Client: How does an antibody grip a site where arginine- and lysine-rich loops sit beside strands bearing tryptophan and leucine? It has to accommodate both positive charge and nonpolar surface. My target is TIFA inhibitor from Marmotini.

Target sequence: MESSLTVLRVSLYHPTLGTAAFINVPLELQHDTSPLLIGRGHDTHLQLQLPHLSRRHLSLEPYLEPGSTLLAFCLKNLSRKSCVWVNGLLLRFLEQVPLSVTNRISFSNIQMTIHIERGTSLEAFVCCFHMSPSPLIYRPKAEETDE

Starting antibody Fv: VH: EVQLVESGGGLVQPGGSLRLSCAASGFTIKKYRLNWVRQAPGKGLEWVGEIISNRPTITTHYAESVKGRFTISRDDSKNSLYLQMNSLKTEDTAVYYCARENVRQGPDGIDQVVLDPWGQGTTVTVSS VL: DIVMTQTPLSLSVTPGQPASISCKSSQSLLDEDGDSALNWVLQKPGQSPQRLIYEASKRDSGVPDRFSGSGSGTDFTLKISRVEAEDVGVYYCMQYFLRFTFGQGTKLEIK

Modelled complex:
Amino acid sequence: MESSLTVLRVSLYHPTLGTAAFINVPLELQHDTSPLLIGRGHDTHLQLQLPHLSRRHLSLEPYLEPGSTLLAFCLKNLSRKSCVWVNGLLLRFLEQVPLSVTNRISFSNIQMTIHIERGTSLEAFVCCFHMSPSPLIYRPKAEETDE
Amino acid sequence: EVQLVESGGGLVQPGGSLRLSCAASGFTIKKYRLNWVRQAPGKGLEWVGEIISNRPTITTHYAESVKGRFTISRDDSKNSLYLQMNSLKTEDTAVYYCARENVRQGPDGIDQVVLDPWGQGTTVTVSS
Amino acid sequence: DIVMTQTPLSLSVTPGQPASISCKSSQSLLDEDGDSALNWVLQKPGQSPQRLIYEASKRDSGVPDRFSGSGSGTDFTLKISRVEAEDVGVYYCMQYFLRFTFGQGTKLEIK
Repeated sequence: MESSLTVLRVSLYHPTLGTAAFINVPLELQHDTSPLLIGRGHDTHLQLQLPHLSRRHLSLEPYLEPGSTLLAFCLKNLSRKSCVWVNGLLLRFLEQVPLSVTNRISFSNIQMTIHIERGTSLEAFVCCFHMSPSPLIYRPKAEETDE
Repeated sequence: EVQLVESGGGLVQPGGSLRLSCAASGFTIKKYRLNWVRQAPGKGLEWVGEIISNRPTITTHYAESVKGRFTISRDDSKNSLYLQMNSLKTEDTAVYYCARENVRQGPDGIDQVVLDPWGQGTTVTVSS
Repeated sequence: DIVMTQTPLSLSVTPGQPASISCKSSQSLLDEDGDSALNWVLQKPGQSPQRLIYEASKRDSGVPDRFSGSGSGTDFTLKISRVEAEDVGVYYCMQYFLRFTFGQGTKLEIK
């Protein structure tokens, strides 16, 4: 039986910088099951060109749920200076939340969506990136914010 | 209107206990992080602790000065926050506020954590 | 806990004159980017606190340029180059390196 990689379909949007913010984002990124680092720093696996983003801002972390043979993922905020919203939940520094099949994430004016197509491999996964020309999240931050 | 109203303050002897209540209206407390902050007479604000109630698992954190003596809890059916204070010391004399943690986007996309709204406060006096 | 110590606790200033407030933390507030996790906030009478300075030295939107922050790590200063009547209130430094804590506050009054 062939094992298949889990596929994360990732869309990115920035309201004022557009695709310039994502100039270093590849079309695809295959990664092992170590934490995938996202940030401004050149030592991250997904580098974003935003001067006020933390050098290591987010960590996408695969894990194995108890009793499961499939990879699951959580998202961890590594930024001391910025909040991250995941599906309307606010993450402060070092806080994390498990991801669902479809996820709406916002941080530092970036909108990111992640759709997970679970495969059977426990050794690696792949991210497929799309730079959206239009907003991904129409109802921003549902909790811990006022209009 | 979004409001917080504290109650339950009073005079208590050192070593005593007191339970403060904070009733919320205009918003649902389980959707926000909530804090207790106190202000001793003639002094500035001192953070007491937080309850992170916008998660599947509720967690609490406390200032070192009150850890082990104070407990924050909530009752979602009453939309209320509580502060249980045990082993009270004279240093705990203060006006106690509850406050909702909110986030505002600042310049350059850096988020600002603010406390808004605040309650009017309830006074705790620990004296022999 | 990270202890924040402000001096002075009170200032009485003639309008047009400068003011300076110091804040010291019990441990370094430097993050991995070399920025300091420190805000300066002002609570005007009867109002919610408003942020003036973030990351120790960066002015928030709409904050007049007479306000400036400086310092790094453990020692921080807020300066007002020319105090105006609207600047009255209590100034706090606040760390957000680990959860958050406030300084004791500095009450600014016009003489």

Consultant: All structures and binding outcomes here come from computed predictions, not measurements. H: and L: mark the antibody's heavy and light chains, and target residues have no prefix. Numbering is sequential along each chain. Each trial is compared with the parent, the best design so far.

Client: What does H:Arg100→His do?

Consultant: It is predicted to be neutral, so the parent stays. Neither residue makes a steady target contact from this CDR-H3 position. Elsewhere, H:Arg55 loses its bonds to Glu95 and the Leu90 backbone at no apparent cost.

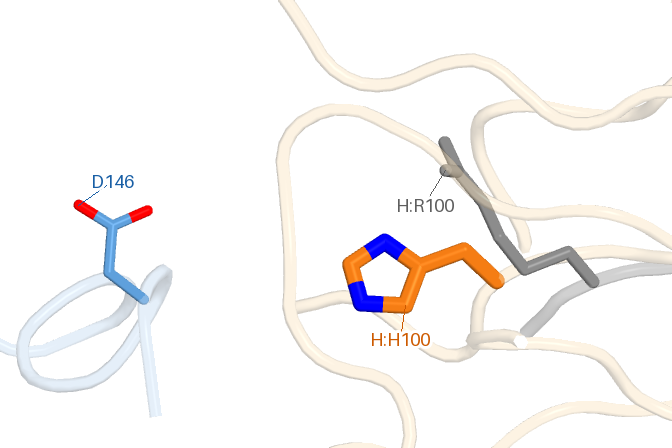
H:Arg100→His, with the old side chain gray, the new one orange and target Asp146 blue. Dashes in these pictures mark polar contacts in a single prediction; the text goes by what most predictions agree on, which may be fewer bonds.

Client: And L:Asp33→Glu + L:Phe97→Tyr?

Consultant: The pair is predicted to impair binding and is dropped. In CDR-L1, L:Asp33 forms salt bridges with Arg40 and Lys81 and hydrogen-bonds to the Arg55 backbone. In CDR-L3, L:Phe97 lies against Arg80. Glutamate may be too long for that basic cluster, but the variant cannot be placed reliably, and neither mutation is isolated.

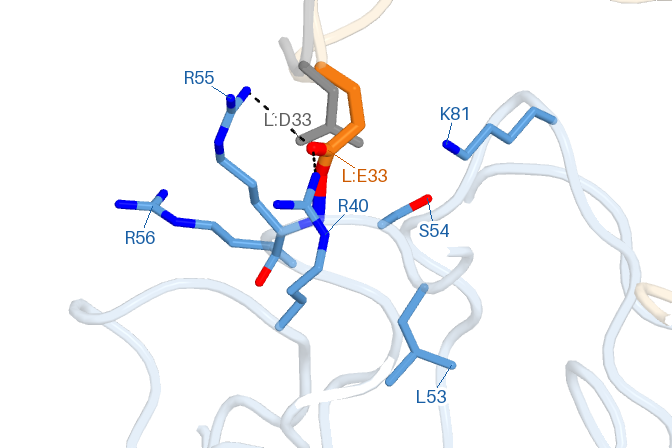
L:Asp33→Glu among target Arg40, Arg55 and Lys81.

Client: What about H:Lys31→Asn + L:Asp33→Tyr?

Consultant: This is predicted to be deleterious, and the parent stands. H:Lys31 in CDR-H1 only grazes Glu143 and Glu144, so removing the charge of L:Asp33 seems the likelier cause, though the new pose is uncertain.

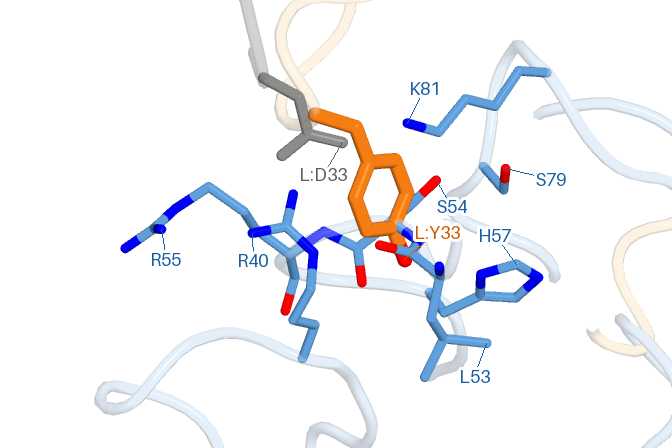
L:Asp33→Tyr overlaid on the parent's pose, near target Arg40, Arg55 and Lys81.

Client: And L:Asp33→Trp alone?

Consultant: It is predicted to impair binding and is discarded. No dependable pose emerges, but a bulky neutral ring presumably cannot replace a small carboxylate among positive charges.

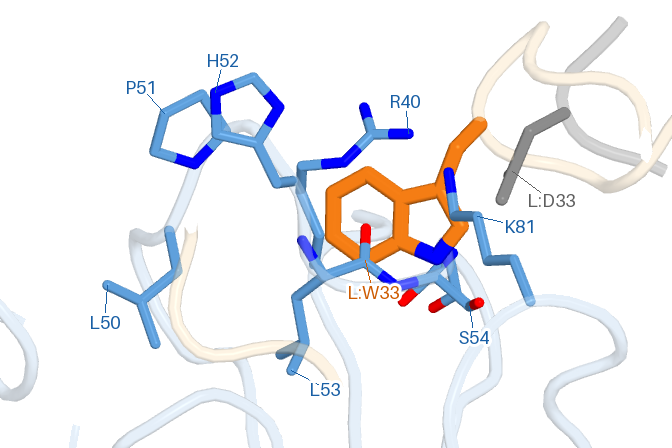
L:Asp33→Trp overlaid on the parent's pose, near target Arg40, His52 and Lys81.

Client: How does H:Asn54→Ile fare?

Consultant: It is predicted to be deleterious and is not kept. This CDR-H2 asparagine only brushes Leu89 and Leu90, and the variant's placement is unclear, so the contacts offer no explanation.

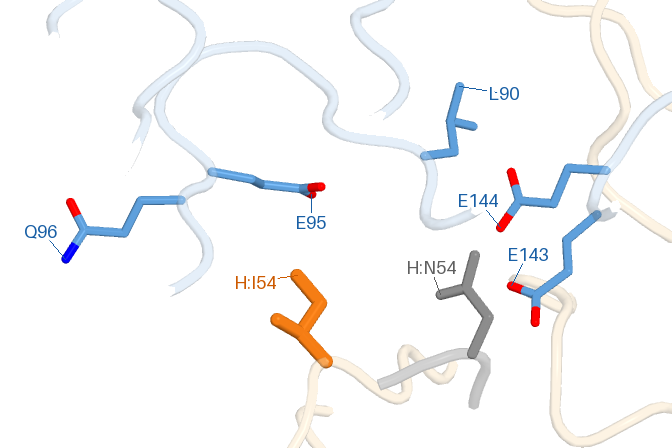
H:Asn54→Ile overlaid on the parent's pose, near target Leu90, Glu95 and Glu143.

Client: What comes of H:Asp108→Tyr + H:Ile110→Leu?

Consultant: Together they are predicted to improve binding, giving a new parent. Both CDR-H3 positions still touch His52, while H:Leu110 also reaches Ser82. The backbones of H:Tyr108 and H:Gly109 gain hydrogen bonds to Ser108, and H:Asp111 bonds to Ser82 and Trp85. The loop seems better seated, though neither mutation can take sole credit.

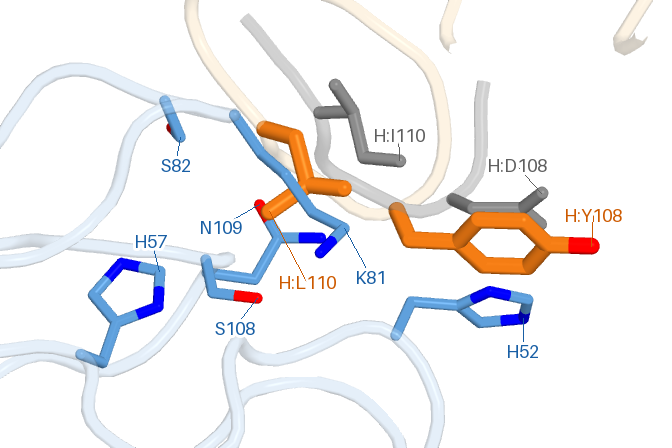
H:Asp108→Tyr + H:Ile110→Leu beside target His52, Ser82 and Ser108.

Client: And H:Gly106→Asp + L:Leu98→Asp?

Consultant: They are predicted to be beneficial, and both carry forward. Neither position, in CDR-H3 or CDR-L3, holds a steady target contact before or after. H:Leu110 gains packing against Lys81, while the H:Gly109 bond to Ser108 and the H:Asp111 bond to Trp85 disappear. Added negative charge may suit this basic site, but the contacts do not establish that.

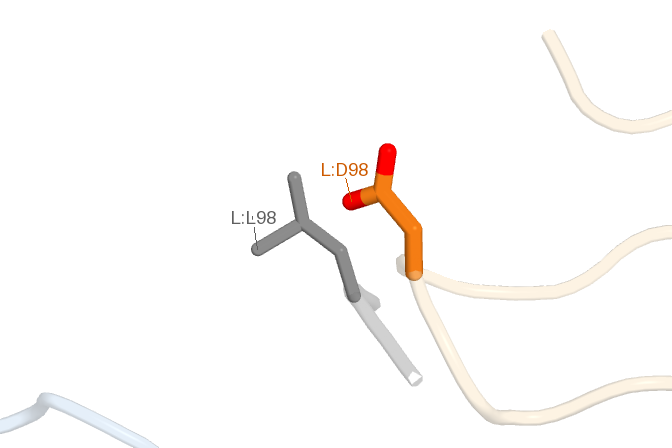
L:Leu98→Asp, with no target residue close enough to draw.

Client: What about L:Glu32→Trp + L:Asp33→Gln?

Consultant: These are predicted to impair binding severely, so the parent stays. There, the L:Glu32 backbone bonds to Arg55, and L:Asp33 pairs with Arg40, Arg55 and Lys81. The variant has no trustworthy pose; stripping neighbouring acids from CDR-L1 plausibly spoils the charge match.

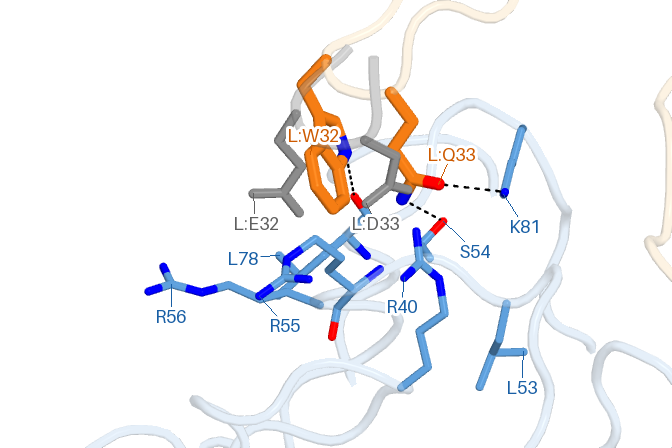
L:Glu32→Trp + L:Asp33→Gln near target Arg40, Arg55, Arg56 and Lys81.

Client: What happens with H:Asp111→Tyr?

Consultant: It is predicted to improve binding and joins the parent. The backbone keeps its hydrogen bonds to Ser82 and Cys83. The tyrosine now packs against Cys83, Trp85, Leu90 and Ser106 and hydrogen-bonds to Ser106, while H:Gly109 regains its bond to Ser108. An aromatic ring probably suits this largely nonpolar patch better than a carboxylate, which is costly to bury.

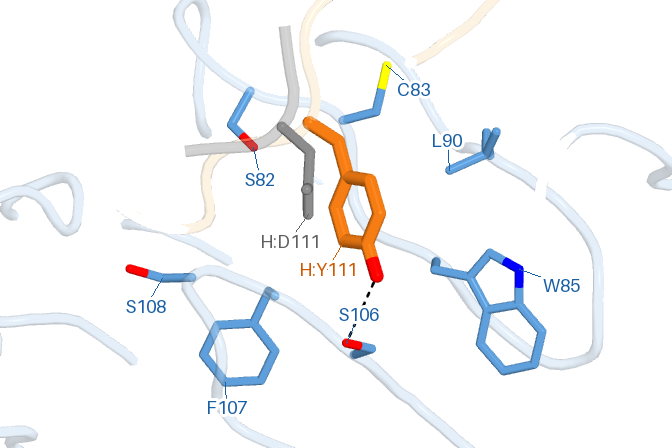
H:Asp111→Tyr beside target Cys83, Trp85, Leu90 and Ser106.

Client: And H:Gly109→Pro + H:Tyr111→Phe?

Consultant: The combination is predicted to be strongly deleterious and is rejected. Proline touches His52, Ser108 and Asn109, but it has no amide hydrogen, and glycine's backbone bond to Ser108 is gone. Phenylalanine retains the backbone bonds and Cys83 packing but loses Trp85, Leu90 and Ser106. H:Tyr108 also leaves His52, suggesting a shifted loop. Either mutation could be responsible.

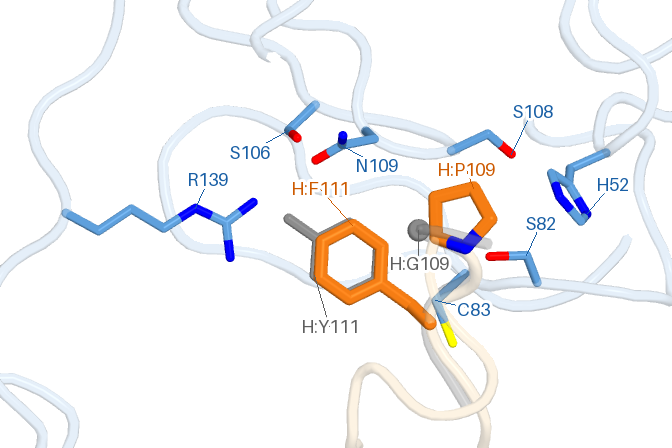
H:Gly109→Pro + H:Tyr111→Phe near target His52, Cys83 and Ser108.

Client: How about H:Tyr32→Asn?

Consultant: Predicted binding is essentially unchanged, and the tyrosine stays. It rests against Glu143 from CDR-H1, whereas asparagine makes no lasting contact, so that packing appears dispensable.

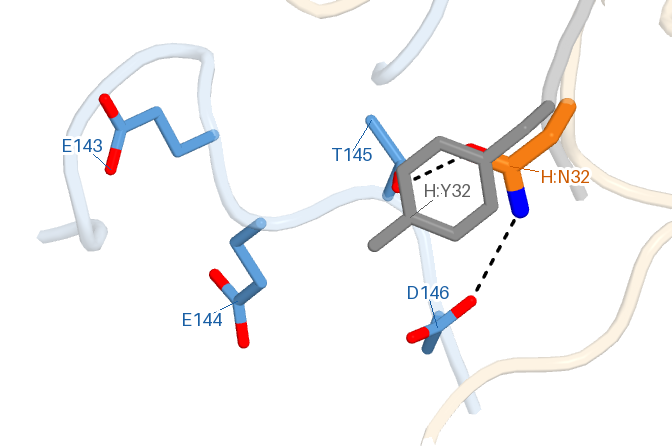
H:Tyr32→Asn near target Glu143 and Asp146.

Client: What do L:Ala37→Ile + L:Phe97→Tyr do?

Consultant: They are predicted to improve binding, and both are adopted. Isoleucine reaches from CDR-L1 to Arg80 and Lys81, where alanine has no steady contact. Tyrosine preserves phenylalanine's contacts with Arg80. Salt bridges also appear from H:Lys31 to Asp146 and from L:Glu32 to Arg56. Basic side chains have nonpolar stems, which may explain isoleucine's fit, but its contribution is not isolated.

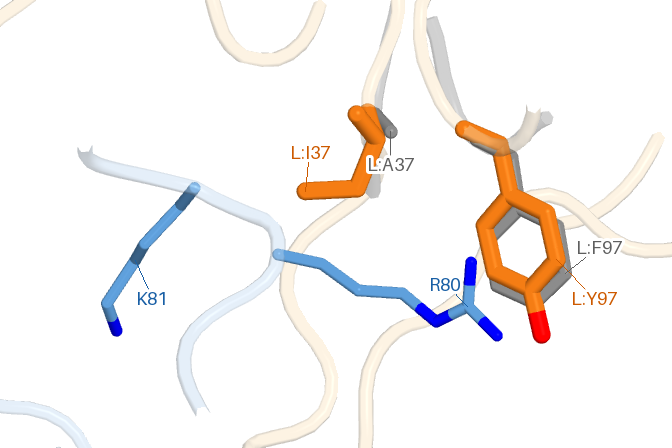
L:Ala37→Ile + L:Phe97→Tyr beside target Arg80 and Lys81.

Client: And H:Asn54→Leu + L:Glu32→Asp?

Consultant: This trial is predicted to be neutral, and neither is kept. Leucine trades asparagine's contacts with Leu89 and Glu143 for packing against Glu95. The shorter acid keeps its backbone bond to Arg55 but loses the Arg56 salt bridge. H:Arg55 releases Leu90 and Glu95, while H:Glu50 pairs with Arg92, perhaps compensating.

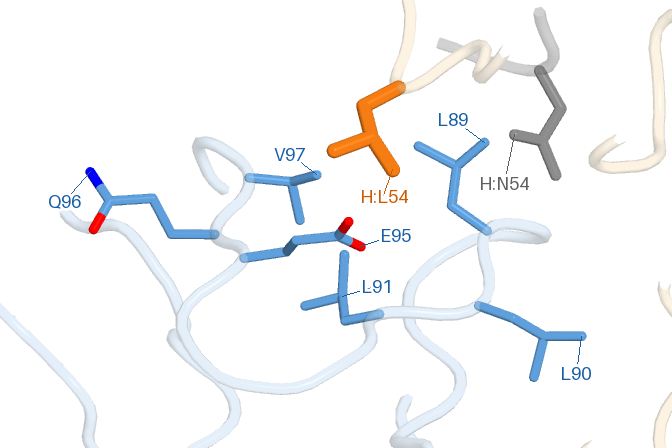
H:Asn54→Leu near target Leu89 and Glu95, with the parent overlaid on the new pose.

Client: What about H:Leu110→Ile + L:Asp33→Gln?

Consultant: They are predicted to impair binding and are set aside. Isoleucine retains leucine's packing against Ser82 and Ser108. Glutamine still touches Ser54 and Arg55 but loses the aspartate's salt bridges and hydrogen bonds. The bridges to Asp146 and Arg56 also vanish. The missing carboxylate is the likelier cause.

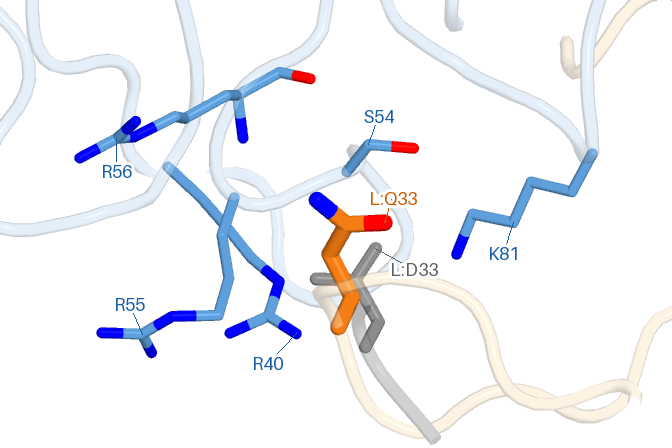
L:Asp33→Gln among target Arg40, Ser54, Arg55 and Lys81.

Client: And H:Asn54→Leu by itself?

Consultant: The predicted effect is neutral, so asparagine remains. Leucine settles against Leu91, Glu95 and Val97, but H:Arg55 again loses its bonds, and H:Lys31 parts from Asp146. New packing may simply offset lost polar contacts. Why isoleucine fares worse in an earlier parent is unclear.

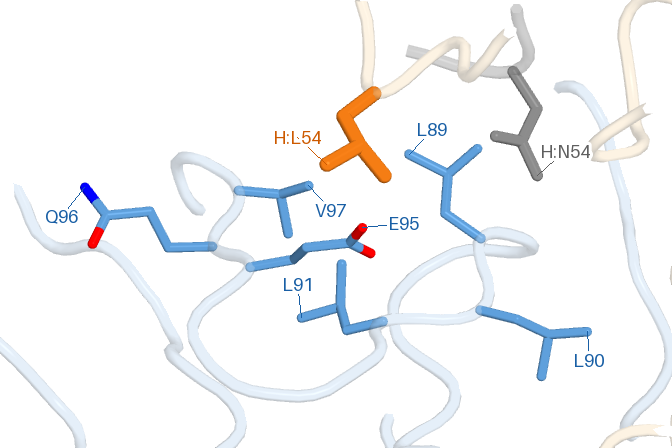
H:Asn54→Leu near target Leu91, Glu95 and Val97, with the parent overlaid on the new pose.

Client: How do H:Val113→Glu + L:Tyr97→Trp fare?

Consultant: They are predicted to leave binding about the same, so the parent stands. Glutamate keeps valine's packing against Arg92, adds a salt bridge to it and touches Cys83. Tryptophan merely repeats tyrosine's contacts with Arg80. Contacts lost at Asp146 and Leu89 may cancel any gain.

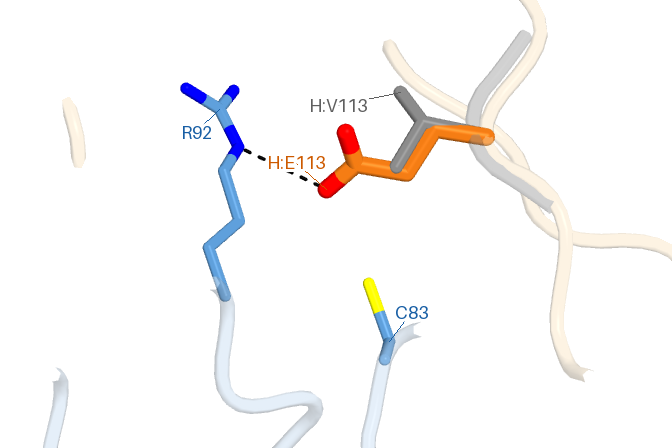
H:Val113→Glu beside target Cys83 and Arg92.

Client: What does H:Val103→Ala do?

Consultant: It is predicted to be beneficial and is kept. Alanine retains valine's contact with Leu90 and adds Cys83, and the L:Tyr96 backbone gains a bond to Arg92. Hydrogen bonds from H:Tyr111 to Ser106 and from H:Gln112 to the Lys81 backbone are lost. A smaller side chain may let CDR-H3 sit closer.

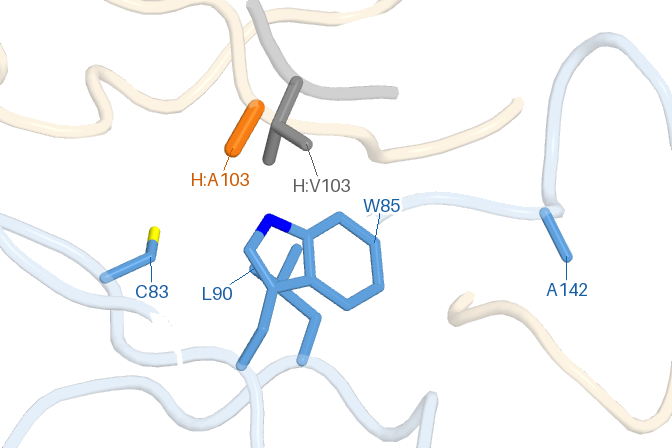
H:Val103→Ala near target Cys83, Trp85 and Leu90.

Client: Which design is best overall?

Consultant: That one, which has a confidently modelled interface and is predicted to bind far better than the start. It carries H:Val103→Ala + H:Gly106→Asp + H:Asp108→Tyr + H:Ile110→Leu + H:Asp111→Tyr + L:Ala37→Ile + L:Phe97→Tyr + L:Leu98→Asp.

Its sequence: VH: EVQLVESGGGLVQPGGSLRLSCAASGFTIKKYRLNWVRQAPGKGLEWVGEIISNRPTITTHYAESVKGRFTISRDDSKNSLYLQMNSLKTEDTAVYYCARENARQDPYGLYQVVLDPWGQGTTVTVSS VL: DIVMTQTPLSLSVTPGQPASISCKSSQSLLDEDGDSILNWVLQKPGQSPQRLIYEASKRDSGVPDRFSGSGSGTDFTLKISRVEAEDVGVYYCMQYYDRFTFGQGTKLEIK

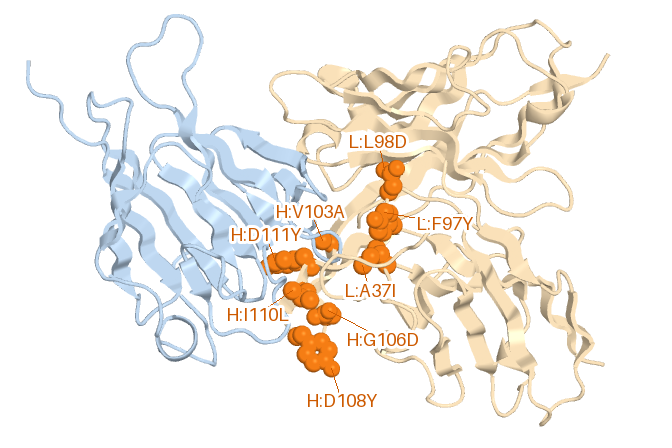
The final complex, with the target pale blue, the binder pale orange and side chains that differ from the start as orange spheres.

Client: So what does this target want from a binder?

Consultant: The predictions favor an acidic CDR-L1 facing the basic loops, above all L:Asp33 among Arg40, Arg55 and Lys81, supported by L:Glu32 and L:Asp35. They also favor nonpolar packing nearby, with L:Ile37 against Arg80 and Lys81 and an aromatic residue at L:97.

In CDR-H3, they favor tyrosine at H:111 against Cys83 and Trp85, a small side chain at H:103, H:Tyr108 and H:Leu110 around His52, and H:Gly109 bonding to the target's backbone. H:Glu101 and H:Arg33 supply opposite charges for Arg92 and Glu95, though no trial tests them.

They argue against replacing L:Asp33, placing isoleucine at H:54, or combining proline at H:109 with phenylalanine at H:111. Extra contacts bring little predicted benefit when others are lost in exchange, as with leucine at H:54.